Biochemist: The target is a DUF2849 domain-containing protein from Alphaproteobacteria: MTLQVYTASLLKEGLVAYLCIDTEGSYWSTDLNKAATAETDQAETLKSLAEQAERENIVIAAYAVDVELTENGTRPLENRERIRAYGPTITLPQSSDTKQAIVRAA

The starting binder is an antibody Fv: VH: QVQLQQSGAELVKPGASVKLSCKASGYTFTDHSMYWVKQRPGQGLEWIGEIVIRYDWKNFNEKFKSKATLTVDKSSSTAYMQLSSLTSEDSAVYYCTRSPYGAYWGQGTLVTVSA VL: DIQMTQSPASLSVSVGETVTITCRASENIDDELAWYQQKQGKSPQLLVYAASNLYDGVPSRFSGSGSGTQYSLKINSLQSEDFGSYYCQHKDDNRSTFGGGTKLEIK

Computed backbone of the complex, before any changes:
Amino acid sequence: MTLQVYTASLLKEGLVAYLCIDTEGSYWSTDLNKAATAETDQAETLKSLAEQAERENIVIAAYAVDVELTENGTRPLENRERIRAYGPTITLPQSSDTKQAIVRAA
Amino acid sequence: QVQLQQSGAELVKPGASVKLSCKASGYTFTDHSMYWVKQRPGQGLEWIGEIVIRYDWKNFNEKFKSKATLTVDKSSSTAYMQLSSLTSEDSAVYYCTRSPYGAYWGQGTLVTVSA
Amino acid sequence: DIQMTQSPASLSVSVGETVTITCRASENIDDELAWYQQKQGKSPQLLVYAASNLYDGVPSRFSGSGSGTQYSLKINSLQSEDFGSYYCQHKDDNRSTFGGGTKLEIK
Repeated sequence: MTLQVYTASLLKEGLVAYLCIDTEGSYWSTDLNKAATAETDQAETLKSLAEQAERENIVIAAYAVDVELTENGTRPLENRERIRAYGPTITLPQSSDTKQAIVRAA
Repeated sequence: QVQLQQSGAELVKPGASVKLSCKASGYTFTDHSMYWVKQRPGQGLEWIGEIVIRYDWKNFNEKFKSKATLTVDKSSSTAYMQLSSLTSEDSAVYYCTRSPYGAYWGQGTLVTVSA
Repeated sequence: DIQMTQSPASLSVSVGETVTITCRASENIDDELAWYQQKQGKSPQLLVYAASNLYDGVPSRFSGSGSGTQYSLKINSLQSEDFGSYYCQHKDDNRSTFGGGTKLEIK
């Protein structure tokens, strides 16, 4: 069974981020383990939210990534996406107990 | 004041389905999630799943993913849970509760599955 | 999935004693933990949210603490109305797990 998350680059920050859903709305987080995961029946909801975030200039280049849920968290199926999620490629994330959540502004 | 009013007790046969309701009042229904909890007699609490009402977005405990169906009717501020292919293991009290924290719980609906 | 190990499963104690109930998560849950009291035949009632925040109206003899994977609920000077069952719950945006529960009985 294929699960999907949505990834994009945060427009202002330039960081790799993943689409998340909470009770207050949708937001983007650099933490892949917080990402909303969809099977086929909910994939359109994620796509809609990602497209809206692009229209609102919160993110750029949003696309779906196939993942699996493991005991160690959410794992992309393609190696390129694992490197994008975990590799130190463009900026070092701040070493922090707190992950930034970015909520789309109206 | 926030209230969650659940439907009455159900006595059903194995193999049937049942649809439980949870009517919300005292707040804006679409601003919150609703999640459901199972408790078998003398047992602990189990999280079944959640619906983020604004987006009709659902998360499930994998154990219940093929057992439970979560829906809402926004016009009546009512959440529903349908349980399918009932067995004696499904005999329990089922609660609805509102996110983000379980500060508000329905009174529970007893489901008894008996031949 | 996150596993929540709650201990002890039961306690027999006297009014006036101090009780500590613990929950251990299988991974860091970042204080996304709540504590509930449940009287027999009643719905659970929230005591503590976000690990350490006492819910409005809950007596100050209840307190929550912990971080990472280890969390505790403490009840000071136990009262007769405090007997019942207690549960911890982890919940984030995607999933939730309850602890197995602790039955608190009069000695």

Where do they meet?

Structural biologist: Every structure and outcome here is a computed prediction, untested by experiment. Numbering runs sequentially along each chain; binder residues are marked heavy or light, and the rest are the target's.

The site centers on the target's strands and loop from C20 to Y27, plus nearby helices and loops. In CDR-H2, heavy V52, Y55 and W57 gather around target I21. From CDR-L3, light D93 and N94 reach target Y27, K34 and A35, while framework heavy K65 forms a salt bridge with target E39.

Biochemist: Does binding get worse or better with heavy S33D?

Structural biologist: Far worse, the model predicts. The CDR-H1 serine rests against target T23, and the variant has no reliable pose. A larger, charged aspartate may be hard to accommodate there.

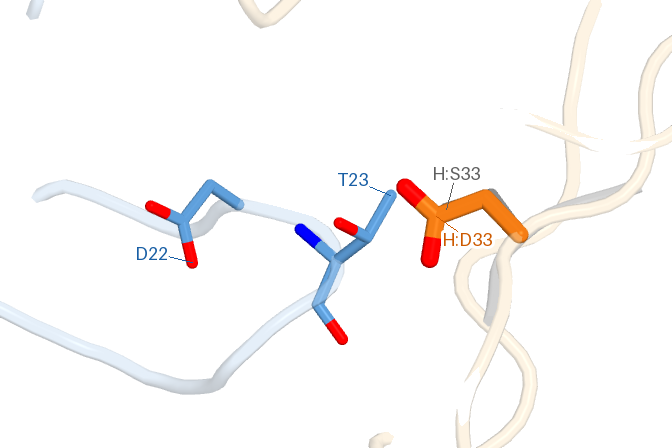
Heavy S33D is overlaid on the parent pose near target D22 and T23, with the old side chain gray, the new one orange and target residues blue. The close-ups each come from a single predicted structure, whose polar contacts are dashed; only those that persist from model to model count as bonds in the text.

Biochemist: Would heavy D31N tighten or loosen the grip?

Structural biologist: Loosen it sharply, by prediction. The aspartate only grazes target T23, yet with its neutral counterpart the binder cannot be placed confidently. So slight a contact doesn't explain the loss.

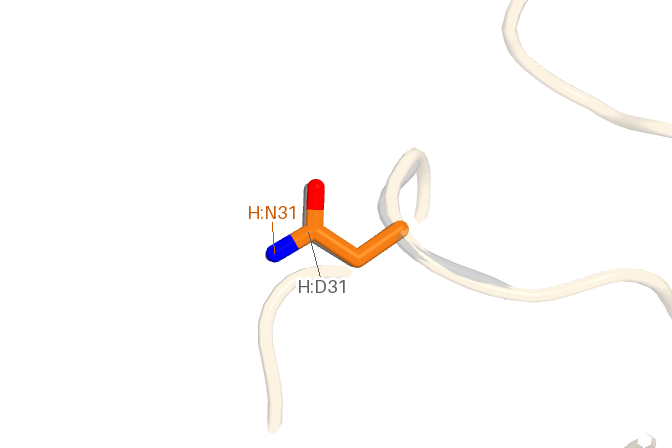
Heavy D31N is overlaid on the parent pose, with no target residue close enough to draw.

Biochemist: Does heavy D31N + heavy Y55M hold on more tightly?

Structural biologist: Seemingly not; its predicted grip loosens greatly, and the pose is uncertain. The tyrosine lies against target I21, G25 and L49 and hydrogen-bonds to the S26 backbone. Methionine lacks its ring and hydroxyl, but heavy D31N is damaging alone, so I can't apportion blame.

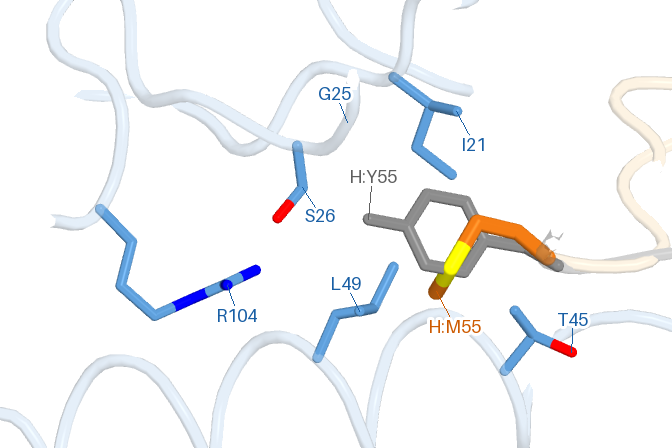
Heavy Y55M is overlaid on the parent pose near target I21, G25, S26 and L49.

Biochemist: Does heavy W57N + heavy K58L make the binder stickier?

Structural biologist: No, much less sticky in the model, with no dependable pose. The tryptophan covers target I21, A36, T37, A38, Q42, T45 and L46, and the lysine's backbone bonds to Q42. Small, polar asparagine probably covers this largely nonpolar patch poorly, though the substitutions aren't separated.

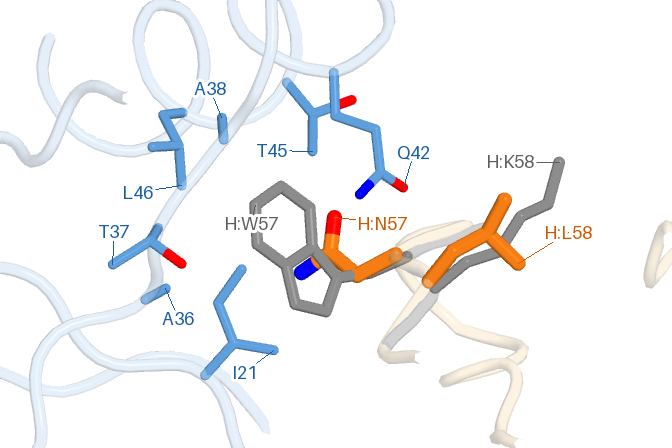
Heavy W57N + heavy K58L is overlaid on the parent pose near target I21, A36, Q42 and L46.

Biochemist: Is binding worse or better with light D93M?

Structural biologist: Far worse, as computed. The aspartate touches target I21 and D22 and hydrogen-bonds to Y27. Methionine removes a negative charge beside D22 but gives up the polar tip, which may matter more. No trustworthy pose emerges to confirm that.

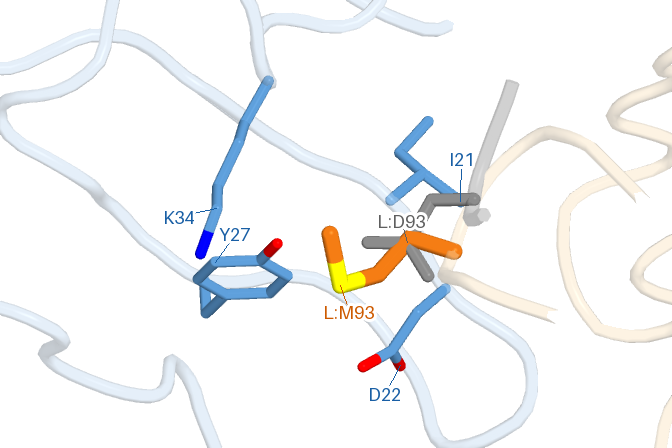
Light D93M is shown with target I21, D22, Y27 and K34.

Biochemist: Can you tell me whether binding gets worse or better with light N94D?

Structural biologist: Predicted binding gets far worse, and the placement is unresolved. The asparagine hydrogen-bonds to the target backbone at K34 and A35. Aspartate's side chain cannot donate such bonds and might repel backbone carbonyls.

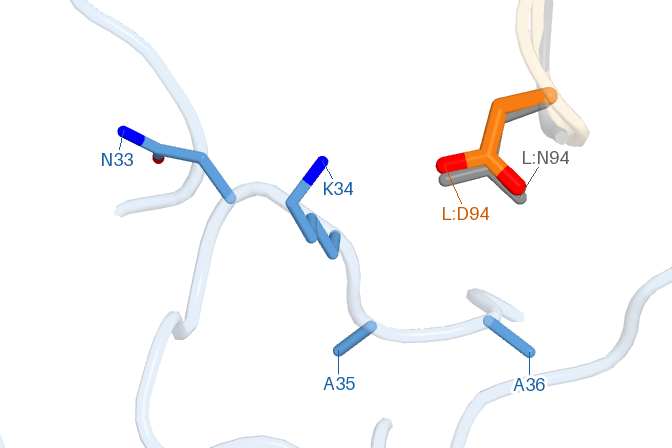
Light N94D is overlaid on the parent pose beside target N33, K34, A35 and A36.

Biochemist: Would heavy W57F + heavy P100K tighten or loosen the grip?

Structural biologist: Tighten it, the model says, so both enter the parent sequence. Phenylalanine keeps the tryptophan's contacts except target T37, suggesting a smaller aromatic ring suffices. In CDR-H3, lysine brushes target T23 where proline had no stable contact, and light D93 now leans on target Y27. Neither substitution can take sole credit.

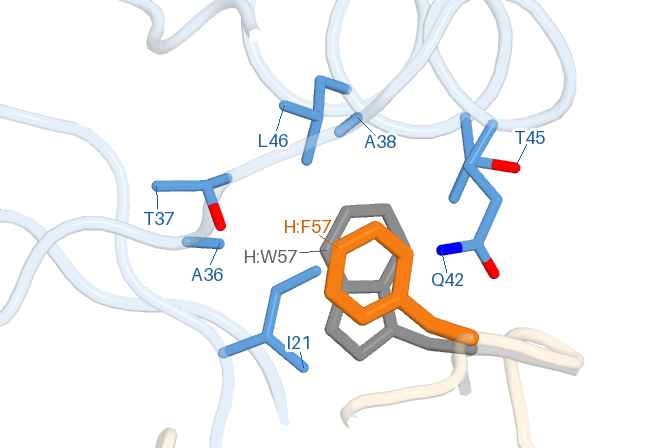
Heavy W57F is shown with target I21, A36, T37, A38, Q42, T45 and L46.

Biochemist: Does the heavy K58Q variant hold on more tightly?

Structural biologist: Seemingly not; its modelled grip loosens greatly. The backbone bond to target Q42 survives, while light D93 stops leaning on target Y27. That hardly explains so large a drop, though the lost positive charge might matter.

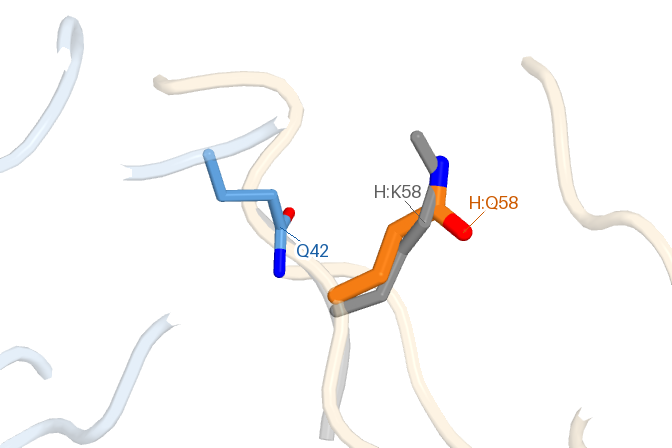
Heavy K58Q is shown beside target Q42.

Biochemist: Does light N94W make it stickier?

Structural biologist: No, less sticky, by prediction. Bonds to the target backbone at K34 and A35 give way to a backbone bond at N33 and contact with L69. The compact amide apparently suits this stretch better.

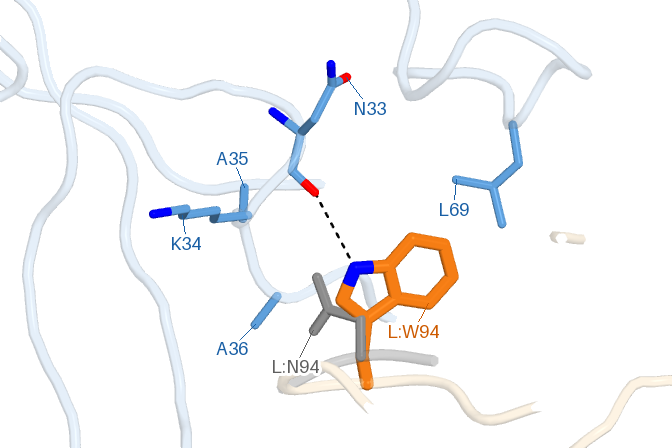
Light N94W is shown with target N33, K34, A35 and L69.

Biochemist: Is binding worse or better with heavy F57R?

Structural biologist: Far worse in the model. The ring's contacts around target I21, A36 and L46 vanish, arginine finds no lasting partner, and the binder sits differently. This patch probably wants a hydrophobic face rather than a charge.

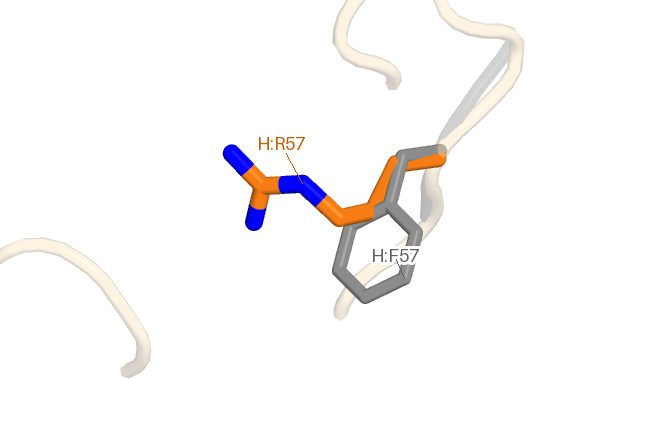
Heavy F57R is shown with the parent overlaid on the new pose and no target residue close enough to draw.

Biochemist: Does binding get worse or better with light D93G?

Structural biologist: Worse, the prediction says. Glycine just skims target I21, losing the packing against D22 and Y27 and the Y27 hydrogen bond. Relieving charge repulsion seemingly doesn't repay those losses.

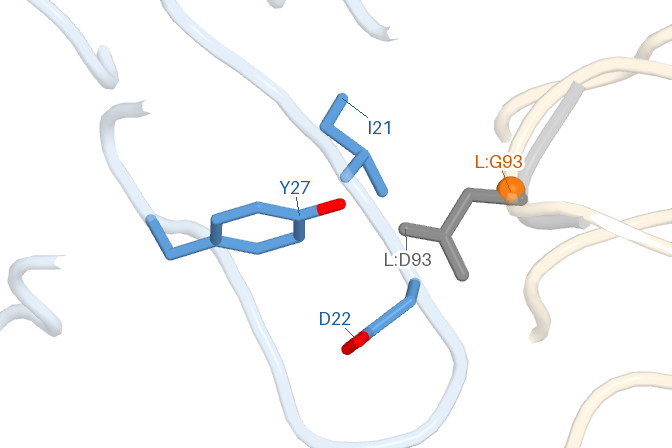
Light D93G is shown with target I21, D22 and Y27.

Biochemist: Would heavy R54K tighten or loosen the grip?

Structural biologist: Tighten it, as modelled, and it joins the parent sequence. The arginine bonds to the target's E24 backbone in the starting design but hardly reaches E24 in the parent. Lysine restores that bond, perhaps because its shorter side chain fits the loop more easily.

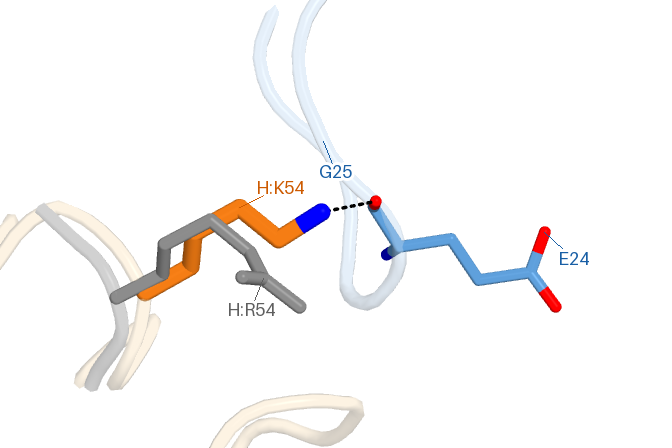
Heavy R54K is shown beside target E24 and G25.

Biochemist: Does heavy S33G hold on more tightly?

Structural biologist: Seemingly yes; predicted binding improves, and it is carried forward. Contact with target T23 becomes lighter, and heavy K54 loses its bond to target E24, so the contacts don't explain the gain. Given the aspartate result, this spot may simply favor less bulk.

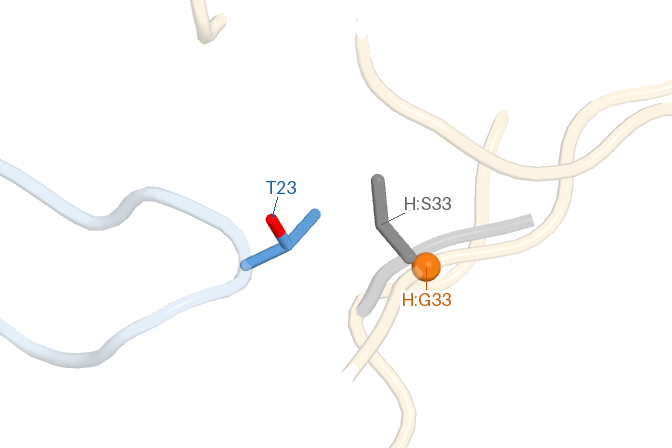
Heavy S33G is shown beside target T23.

Biochemist: Does heavy S99G + light D93N make it stickier?

Structural biologist: Yes, stickier by prediction, and this becomes the parent sequence. Heavy 99 grazes target T23 either way. Light N93 no longer packs against target Y27 but keeps that hydrogen bond and the I21 and D22 contacts, sheds the charge beside D22, and bonds to the K34 backbone in place of light N94.

Elsewhere, heavy G33 gains a backbone-to-backbone bond with target T23, heavy K54 regains its bond to target E24, and heavy Y55 adds one to target S26. Removing repulsion while staying polar is a plausible reason, but neither substitution is isolated.

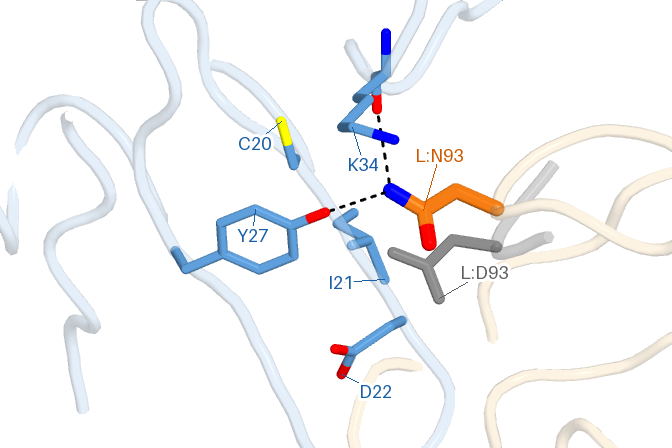
Light D93N is shown with target C20, I21, D22, Y27 and K34.

Biochemist: Is binding worse or better with heavy F57N + heavy G99T?

Structural biologist: Far worse, as computed, with no credible pose. Asparagine removes the ring lying on target I21, A36, Q42, T45 and L46, while threonine adds bulk near T23. Either could hurt, though the result fits the other losses of that aromatic ring.

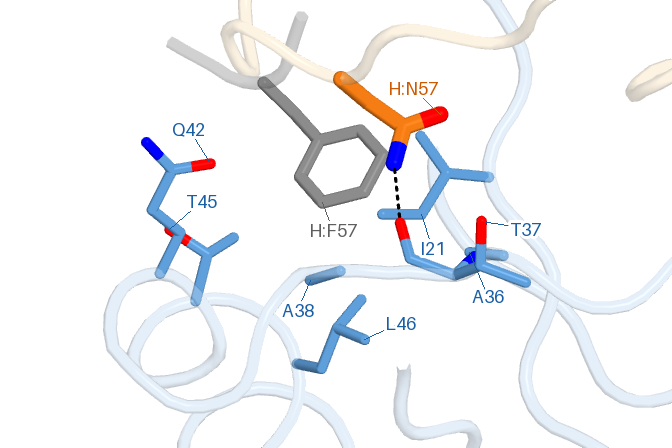
Heavy F57N is shown with target I21, A36, Q42, T45 and L46.

Biochemist: Can you tell me whether binding gets worse or better with light D30N?

Structural biologist: Most likely neither; the prediction is about the same, so the parent sequence stays. This CDR-L1 aspartate lies near the like-charged target D31. Asparagine removes that pairing but makes no consistent contact.

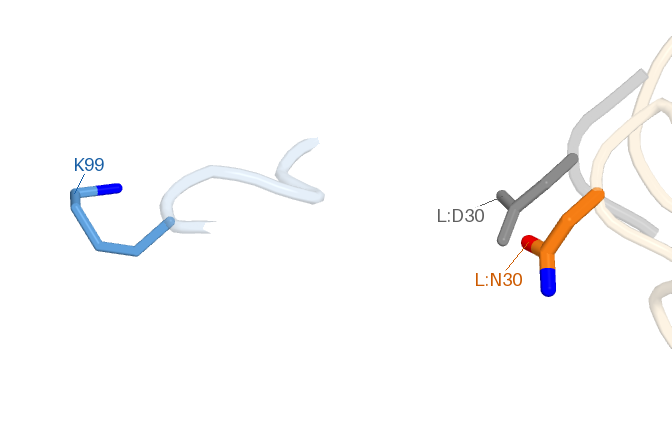
Light D30N is shown with target K99.

Biochemist: Would heavy D31K + heavy V52H tighten or loosen the grip?

Structural biologist: Loosen it, in the model. Heavy 31 skims target T23 and E24 either way. The valine fits against target I21, D22 and T23; histidine drops T23 and bonds to the D22 backbone. Heavy F57 picks up target A38, but heavy K54 loses its bond to target E24. Histidine may disturb the fit, although the charge reversal could also be responsible.

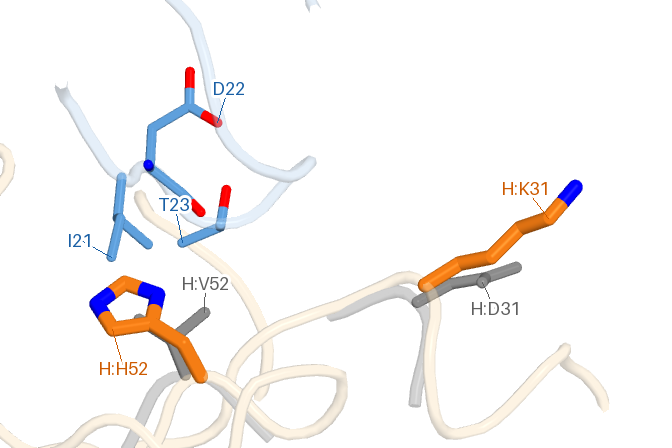
Heavy D31K + heavy V52H is shown with target I21, D22 and T23.

Biochemist: Does light D30T hold on more tightly?

Structural biologist: Seemingly not; its predicted grip stays similar, and it isn't kept. Like asparagine, threonine removes the charge near target D31 without finding a steady partner, suggesting that repulsion costs little.

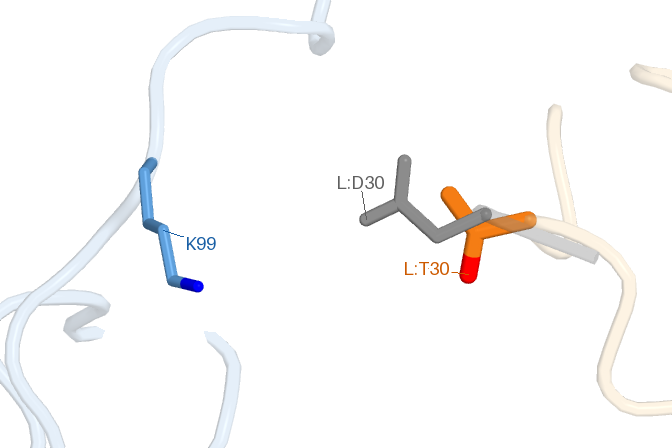
Light D30T is shown with target K99.

Biochemist: Which design comes out best overall?

Structural biologist: The one with heavy S33G + R54K + W57F + S99G + P100K and light D93N. It is predicted to bind far better than the start, with a confidently modelled interface: VH: QVQLQQSGAELVKPGASVKLSCKASGYTFTDHGMYWVKQRPGQGLEWIGEIVIKYDFKNFNEKFKSKATLTVDKSSSTAYMQLSSLTSEDSAVYYCTRGKYGAYWGQGTLVTVSA VL: DIQMTQSPASLSVSVGETVTITCRASENIDDELAWYQQKQGKSPQLLVYAASNLYDGVPSRFSGSGSGTQYSLKINSLQSEDFGSYYCQHKDNNRSTFGGGTKLEIK

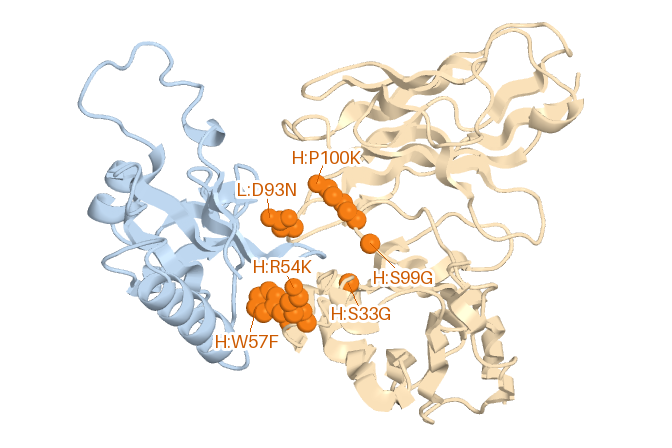
The final complex shows the target in pale blue, the binder in pale orange and side chains that differ from the start as orange spheres.

Biochemist: So what does this target want from a binder?

Structural biologist: The predictions favor hydrophobic cover around target I21 from heavy V52, heavy Y55 and an aromatic ring at heavy 57. Along target T23 and E24, they favor glycine at heavy 33 and lysine at heavy 54. Neutral amides at light 93 and 94 suit target Y27 and the K34 and A35 backbone, though light N93, like heavy F57, G99 and K100, is supported only as part of a pair. Heavy K65 retains its salt bridge to target E39.

They also favor keeping heavy D31 and K58, for unclear reasons, while light 30 seems tolerant. They disfavor a polar or charged replacement for the heavy 57 ring, aspartate at heavy 33, aspartate or tryptophan at light 94, and removing the light 93 charge at the cost of its hydrogen bond.